Scientist: The target is ATP synthase subunit delta from Bacteroidota: MNNGKISTRYARALLYSAKEKHSEDKVYIDICLLNKAFSDFPELKHAISSPTITDEDKMKLLTTAVGKDANAETLLFIKFIIQKKREDYMPFIGLMYERLYHEEKRIVLSTVTTAVEIPKETASAITSYISKLRNATVELRTKTDSSIIGGFILDIEDNRMDASIKGQLSKLYKYAGH

The starting antibody Fv, numbered sequentially along each chain, is: VH: QVQLKESGPGLVAPSQSLSITCTVSGFSLTDYGINWVRQPPGKGLEWLGMIARSAMTAYNSALKSRLSISKDNSKSQVFLKMNSLHTDDTARYYCAREDGADFSYWGQGTTLTVSS VL: DIQMTQSPASLSASVGETVTITCRASGNLFELLAWYQQKQGKSPQLLVYYAESLADGVPSRFSGSGSGTQYSLKINSLQPEDFGSYYCQHDGLRGTTFGGGTKLEIK

Here is the predicted structure of the unmutated complex.
Amino acid sequence: MNNGKISTRYARALLYSAKEKHSEDKVYIDICLLNKAFSDFPELKHAISSPTITDEDKMKLLTTAVGKDANAETLLFIKFIIQKKREDYMPFIGLMYERLYHEEKRIVLSTVTTAVEIPKETASAITSYISKLRNATVELRTKTDSSIIGGFILDIEDNRMDASIKGQLSKLYKYAGH
Amino acid sequence: QVQLKESGPGLVAPSQSLSITCTVSGFSLTDYGINWVRQPPGKGLEWLGMIARSAMTAYNSALKSRLSISKDNSKSQVFLKMNSLHTDDTARYYCAREDGADFSYWGQGTTLTVSS
Amino acid sequence: DIQMTQSPASLSASVGETVTITCRASGNLFELLAWYQQKQGKSPQLLVYYAESLADGVPSRFSGSGSGTQYSLKINSLQPEDFGSYYCQHDGLRGTTFGGGTKLEIK
């Protein structure tokens, strides 16, 4: 059985169950926190997959990752996955829920990376621009990375526009024969 | 070898309580959950509830008020208790090992008759 | 809770025939569905899980299919040992539900 196929089935089941309870938006928030925890702490994936970690401890780890305000549907789903010994799929289930939720709500995920934090007005302008470009609701995430020196990097779903000073200096370096 | 065996009282009067024991071997209850399923004579299967390896339980919503599932890991035993018995509770009672999305190993079942 | 209806309730067929048993659900099961065989006087035995995957030791003449609210179990070239009752089962977030069963009898 393909792991992606299994994970998609569980993600679809969660989204549908949450929609029936009118909690799919709150579950989305919880899942985004879980996805961030997996990204920020690679050891979390290893821990929940370990045969030496008890179910109680796996539940505590995942509950901590989604936080104290987690929706009841999210907690029910985490218990279900652990009880069914499917915790290995949890990271991909989380990613698939996010994608399925965005498709259901017609949300375009975008990230702007800048050297210094941008004002809210600038973030709103970027959001409006992308929304008109894609004829969709936009979720804009901002990221600060001083290593780009200046300018910005804009990711719209799978497409990247690199207008950073770091990127332009890198192109200039290659042009000069390095 | 994985085995499950149910044992119970056989015959019980209405309004009384039932206790059925599932004794397992070949695996640990700390590694696998156990589900309870019943089958009235000549009828289909009805899920009653489960106890996870963590000892967390879930029950059929229609029967929840009358059911209690517990276990003793050291004795390799799972217990089904049902209160306020009716003649409609007459059935063969099975325990089955949870293997993710399915029940791969079943006991042979024990028959309960509820009759005055 | 999800309600599941199996059809037909009973079916007569001859050795060598191909039969199909259907399970219809009141809501989407997302392929979280298993099939069991129960021979007379015996406990149920797993045939198919995740709608389409054969359990270990199950002959390839058995196949599962379906999505959404409708699923099927197909038995190609029936053998004498295939006669008995068949049940679908959904294992969802809120519990487990069985279909009403299909009795497969020799013609």

Colleague: All the structures and binding effects we discuss are computed predictions, not measurements.

Scientist: With H: and L: marking the antibody's heavy and light chains, and target residues unprefixed, is the L:Leu32→Phe candidate a weaker or stronger partner for the target?

Colleague: Much weaker, the predictions suggest. In CDR-L1, L:Leu32 rests against Tyr10 on a target helix. With phenylalanine, the antibody cannot be placed reliably, perhaps because the rigid ring needs more room than this spot offers. The starting design remains the baseline.

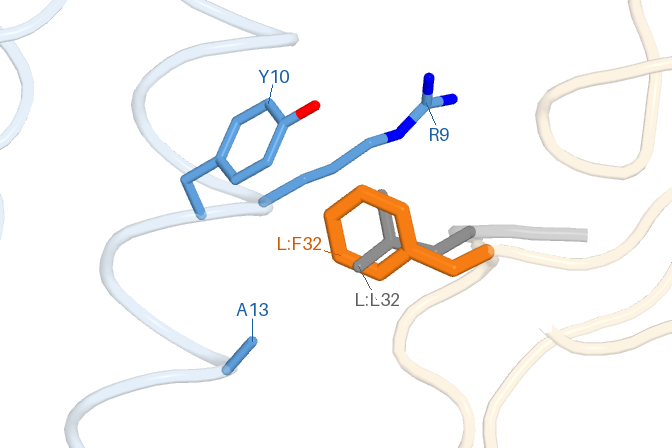
L:Leu32→Phe near Arg9, Tyr10 and Ala13, with the old side chain gray, the new one orange and target residues blue. The close-ups each come from a single predicted structure, whose polar contacts are dashed; the description keeps to bonds found in a majority of the models.

Scientist: Would H:Ala55→Ser, H:Met56→Leu and L:Leu93→Ile together leave the antibody binding any differently?

Colleague: Yes, more strongly in the predictions, so this becomes the baseline. In CDR-L3, L:Ile93 keeps leucine's contacts with Phe77 and Phe80 and adds Ala13 and Leu76, suggesting a better fit to this hydrophobic patch. In CDR-H2, neither residue at H:55 touches the target consistently, while H:Leu56 keeps methionine's contact with Lys79 but loses Gln83. H:Thr57 gains a backbone hydrogen bond to Lys79, and L:Asp91 settles against Lys84. No single mutation can take the credit.

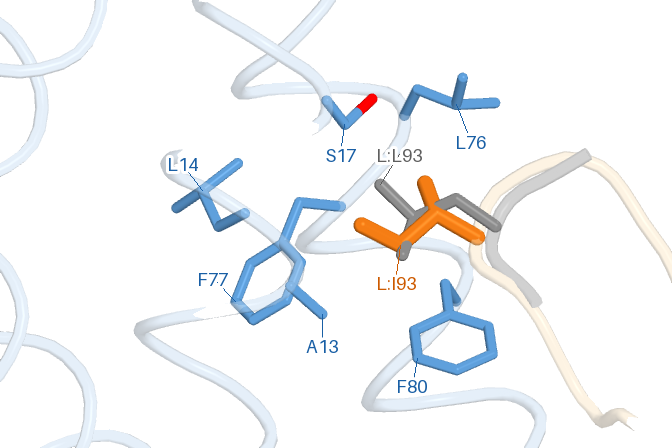
L:Leu93→Ile with Ala13, Leu76, Phe77 and Phe80.

Scientist: What does L:Thr96→Asp do to the strength of the complex?

Colleague: It is predicted to strengthen it, and we carry it forward. This CDR-L3 threonine only grazes Lys84, whereas aspartate forms a salt bridge with it. The lysine already pairs with H:Glu98 and L:Asp91, but apparently welcomes more negative charge. L:Tyr50 also gains contact with Met1.

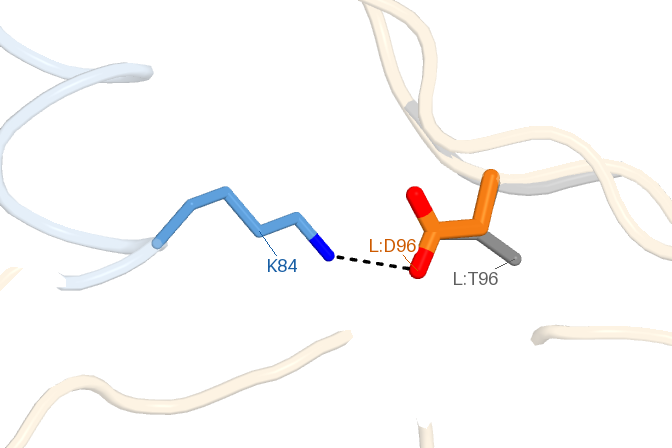
L:Thr96→Asp with Lys84.

Scientist: Could H:Ala101→Val weaken the interaction?

Colleague: Unlikely; it should stay similar. Alanine and valine both just brush Arg86 from CDR-H3, so the added bulk finds nothing new to hold. H:Ala52 loses its packing against Gln83, and H:Glu98 against Lys84, without evident cost. The baseline stays.

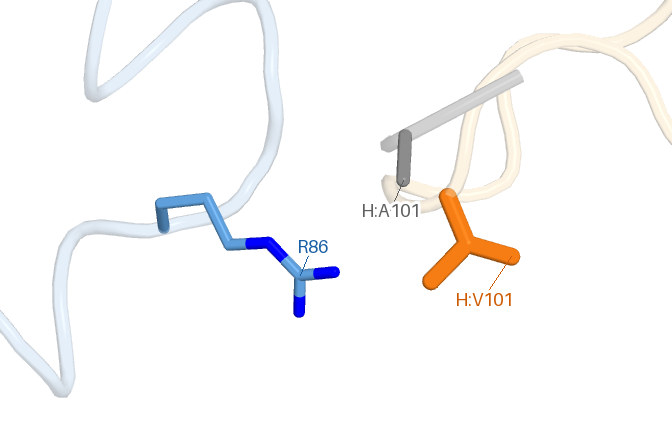
H:Ala101→Val with Arg86.

Scientist: Is the L:Tyr50→Trp candidate a weaker or stronger partner?

Colleague: Weaker, by prediction, so tyrosine stays. From CDR-L2, L:Tyr50 lies against Met1, Ile6 and Tyr10, hydrogen-bonds to Tyr10 and Arg86, and makes a backbone hydrogen bond with Arg9. Tryptophan keeps much of this, but loses Met1 and leans on Arg86 without hydrogen-bonding to it. Tyrosine's hydroxyl can accept a hydrogen bond from arginine, which tryptophan's ring NH cannot, and that may explain the difference.

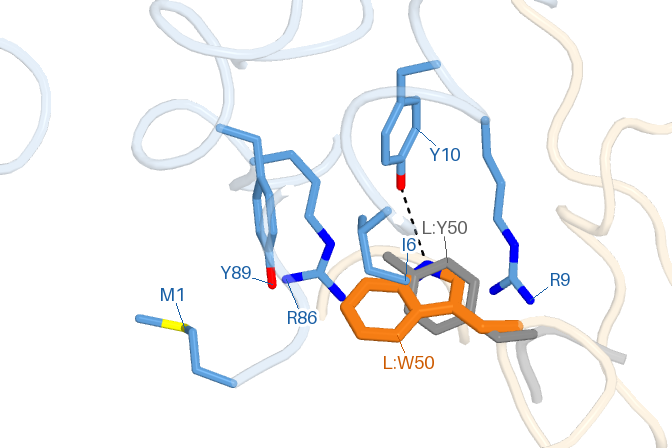
L:Tyr50→Trp with Met1, Ile6, Arg9, Tyr10 and Arg86.

Scientist: Would H:Ala52→Gln change how the antibody binds?

Colleague: Yes, it is expected to bind more weakly, and we keep alanine. Both residues sit against Gln83 from CDR-H2, so the contacts don't explain the drop. Possibly the longer polar side chain is harder to accommodate and earns no hydrogen bond in return.

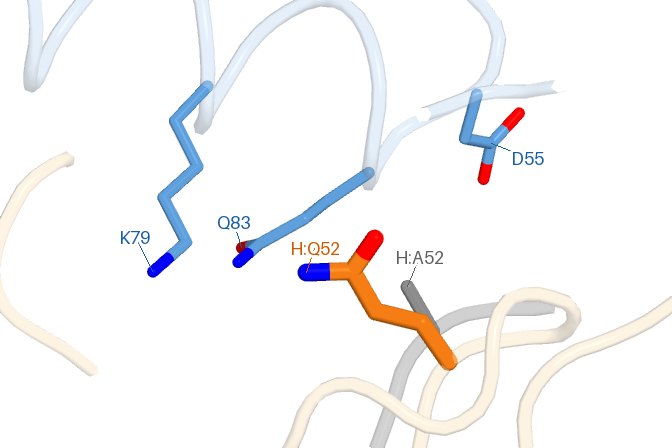
H:Ala52→Gln with Asp55, Lys79 and Gln83.

Scientist: What does L:Tyr50→Leu do to the complex?

Colleague: It greatly weakens the predicted binding, leaving no dependable arrangement to inspect. Leucine is hydrophobic, but lacks both the flat ring that tyrosine sets among Met1, Ile6 and Tyr10 and a group for hydrogen-bonding to Tyr10 and Arg86. Hydrophobicity alone seems insufficient, and the baseline is unchanged.

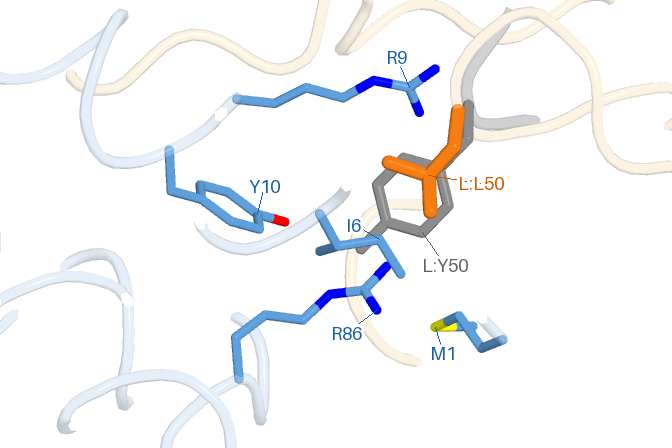
L:Tyr50→Leu with Met1, Ile6, Tyr10 and Arg86.

Scientist: Could H:Ala58→Ser weaken the interaction?

Colleague: Unlikely; it should strengthen it, making this the new baseline. Alanine in this CDR-H2 position scarcely reaches Gln83, while serine hydrogen-bonds to it. A small hydroxyl plausibly satisfies the target's amide without crowding it. H:Leu56 also gains a backbone hydrogen bond to Gln83, L:Asp91 meets Phe80, and L:Glu31 trades its salt bridge with Arg9 for a backbone hydrogen bond.

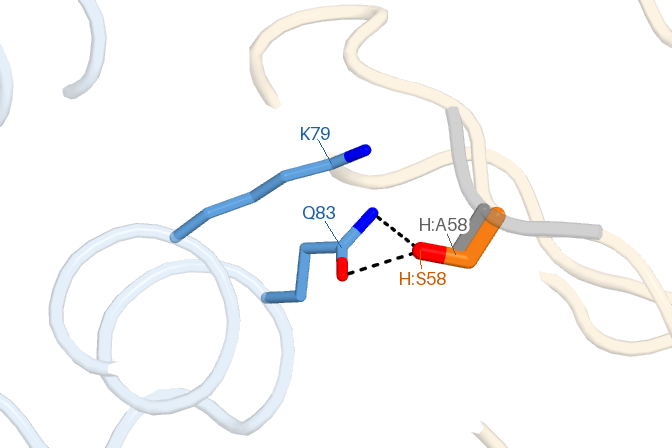
H:Ala58→Ser with Lys79 and Gln83.

Scientist: Is a candidate combining H:Arg53→His, L:Arg94→Tyr and L:Asp96→Ser a weaker or stronger partner?

Colleague: Far weaker, it appears from the predictions, and no trustworthy binding geometry emerges. In the baseline, H:Arg53 in CDR-H2 forms salt bridges with Asp55 and Glu87. In CDR-L3, L:Arg94 pairs with Glu73 and hydrogen-bonds to Ser17, and L:Asp96 pairs with Lys84. Removing these charges together may cost too much, or a new ring may fit poorly. We can't tell which mutation is responsible, and none is kept.

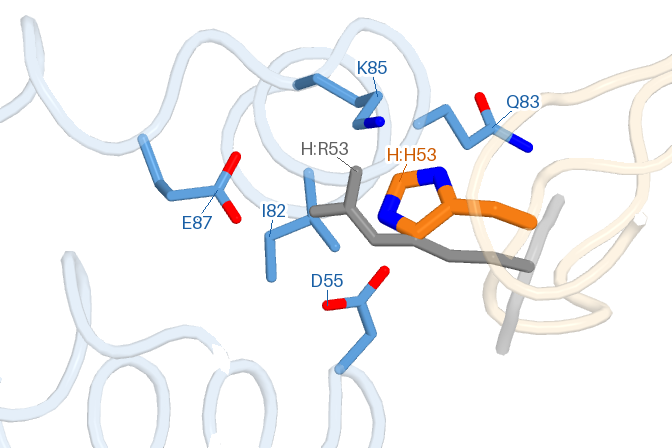
H:Arg53→His with Asp55, Lys85 and Glu87.

Scientist: Would H:Phe103→Ile make any difference to binding?

Colleague: Essentially none is predicted. This CDR-H3 phenylalanine is only marginally in touch with Lys84, and isoleucine makes no lasting contact, so there seems little to lose. L:Arg94 comes to rest against Lys21, with no clear benefit. We keep the baseline.

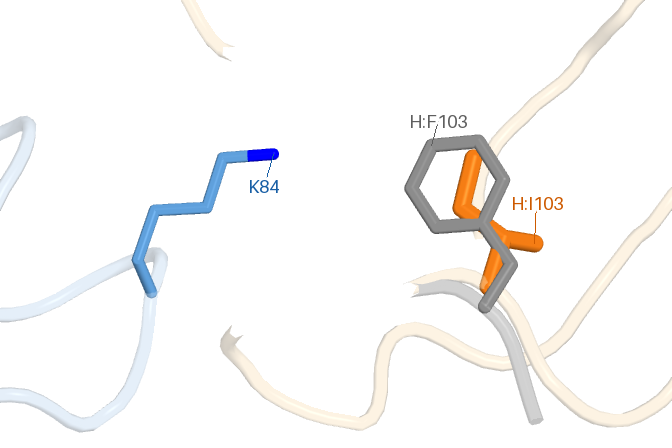
H:Phe103→Ile with Lys84.

Scientist: What does L:Tyr50→Lys do to the strength of the complex?

Colleague: It sharply weakens it in the modelling, which finds no convincing placement. Lysine gives up the ring that lies against Ile6 and Tyr10, and would bring positive charge near Arg9 and Arg86. Since uncharged leucine also fares very badly, repulsion need not be the main cause. An aromatic ring that can hydrogen-bond seems to matter, and tyrosine stays.

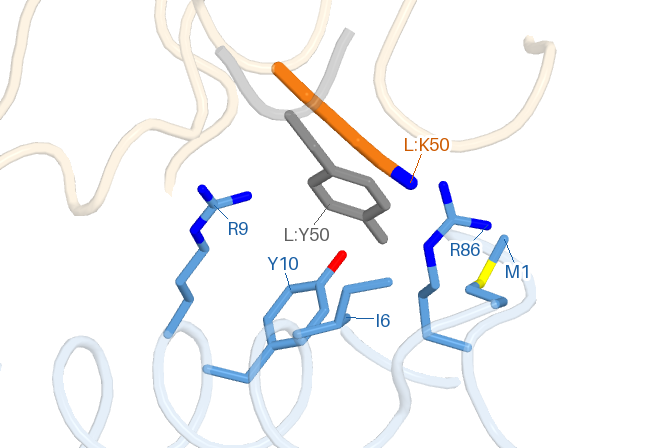
L:Tyr50→Lys with Ile6, Arg9, Tyr10 and Arg86.

Scientist: Could L:Ile93→Phe weaken the interaction?

Colleague: Yes, it likely weakens it severely, and the predicted complex becomes too uncertain to read. L:Ile93 nestles among Ala13, Leu76, Phe77 and Phe80, on the target's helices. Leucine and isoleucine both fit, so the patch probably suits a branched aliphatic side chain and lacks room for a ring. Isoleucine stays.

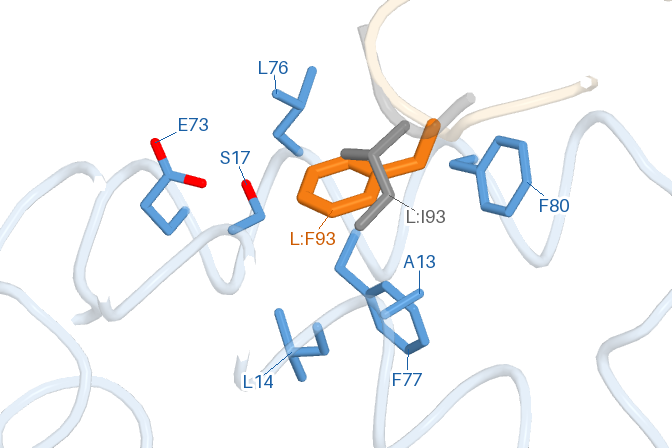
L:Ile93→Phe with Ala13, Leu76, Phe77 and Phe80.

Scientist: Is the H:Arg53→Pro candidate a weaker or stronger partner?

Colleague: Apparently neither, going by the predictions, so the baseline stands. Proline still touches Asp55, but loses arginine's salt bridges with Asp55 and Glu87 and its contact with Lys85. It also removes a positive charge beside Lys85, which may offset the loss. Meanwhile, L:Glu31 returns from a backbone hydrogen bond to a salt bridge with Arg9. The arginine's charge looks dispensable, so losing it is unlikely by itself to explain the candidate containing H:His53.

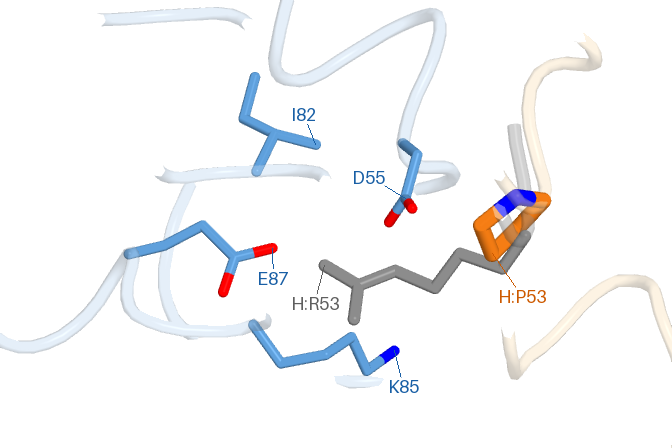
H:Arg53→Pro with Asp55, Lys85 and Glu87.

Scientist: Would L:Ser53→Asn leave the antibody binding any differently?

Colleague: No, computed binding is about the same, and serine stays. It sits in CDR-L2 at the fringe of the interface, skimming Met1, and asparagine finds no steady partner. Elsewhere, H:Arg53 gains a hydrogen bond to the Ile82 backbone and L:Glu31 regains its salt bridge with Arg9, while L:Glu31 and L:Tyr50 lose backbone hydrogen bonds with Arg9. These shifts may roughly cancel.

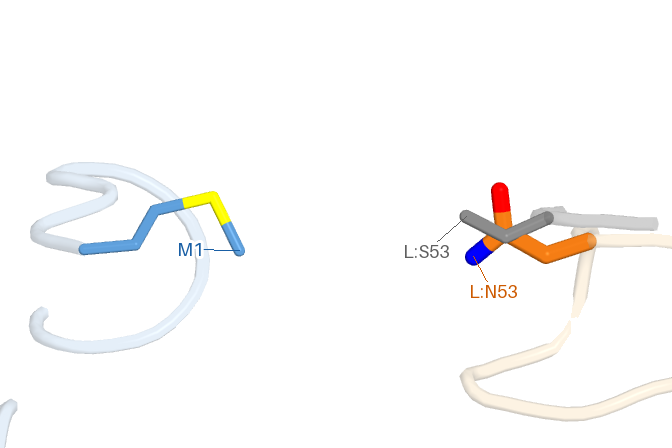
L:Ser53→Asn with Met1.

Scientist: What does H:Ser54→Gly do to the complex?

Colleague: It strengthens the predicted binding and becomes the baseline. Serine makes only glancing contact with Asp55 and Glu56, whereas glycine forms a backbone hydrogen bond with Asp55. Its neighbors join in: H:Arg53 gains a backbone hydrogen bond to Asp55, and H:Ser55 one to Glu56. H:Arg53 also bonds to the Ile82 backbone, and its charge no longer sits close to that of Lys85. Glycine's small size and backbone freedom probably let CDR-H2 settle against this acidic stretch.

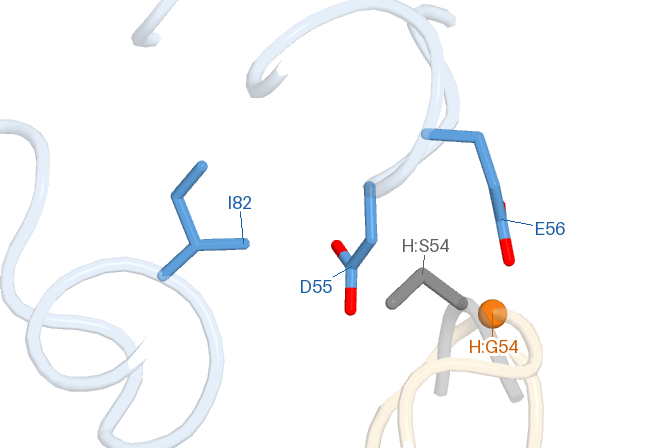
H:Ser54→Gly with Asp55, Glu56 and Ile82.

Scientist: Which design comes out best overall?

Colleague: That last candidate, which is predicted to bind far better than the start, with a confidently modelled interface. It carries H:Ser54→Gly, H:Ala55→Ser, H:Met56→Leu, H:Ala58→Ser, L:Leu93→Ile and L:Thr96→Asp.

Its sequence is: VH: QVQLKESGPGLVAPSQSLSITCTVSGFSLTDYGINWVRQPPGKGLEWLGMIARGSLTSYNSALKSRLSISKDNSKSQVFLKMNSLHTDDTARYYCAREDGADFSYWGQGTTLTVSS VL: DIQMTQSPASLSASVGETVTITCRASGNLFELLAWYQQKQGKSPQLLVYYAESLADGVPSRFSGSGSGTQYSLKINSLQPEDFGSYYCQHDGIRGDTFGGGTKLEIK

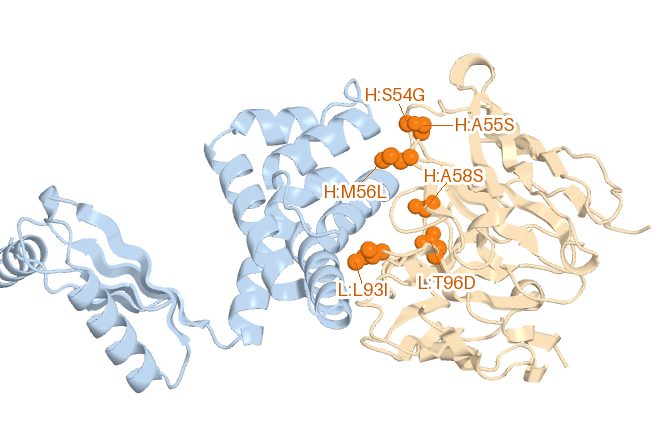
The whole final complex, with the target pale blue, the antibody pale orange and side chains that differ from the start as orange spheres.

Scientist: So what does this target want from a binder?

Colleague: The predictions favor closely fitted light-chain side chains against its helices: tyrosine at L:50 for packing and hydrogen bonds around Ile6, Tyr10 and Arg86, leucine at L:32 against Tyr10, and a branched aliphatic residue at L:93 against Phe77 and Phe80. They also favor acids around Lys84, with L:Asp96 joining L:Asp91 and H:Glu98. In CDR-H2 they favor small residues: alanine at H:52, glycine at H:54 for backbone bonding to Asp55, and serine at H:58 for Gln83.

L:Phe30 against Arg12, Ala13 and Tyr16, the acids L:Glu31 and L:Glu52 near Arg9, and L:Arg94 opposite Glu73 also contribute modelled contacts, though none is varied alone. The substitutions at H:101, H:103 and L:53, and proline at H:53, make little difference. The predictions argue against phenylalanine at L:32 or L:93, glutamine at H:52, replacing L:Tyr50, and stripping the charges from H:53, L:94 and L:96 together.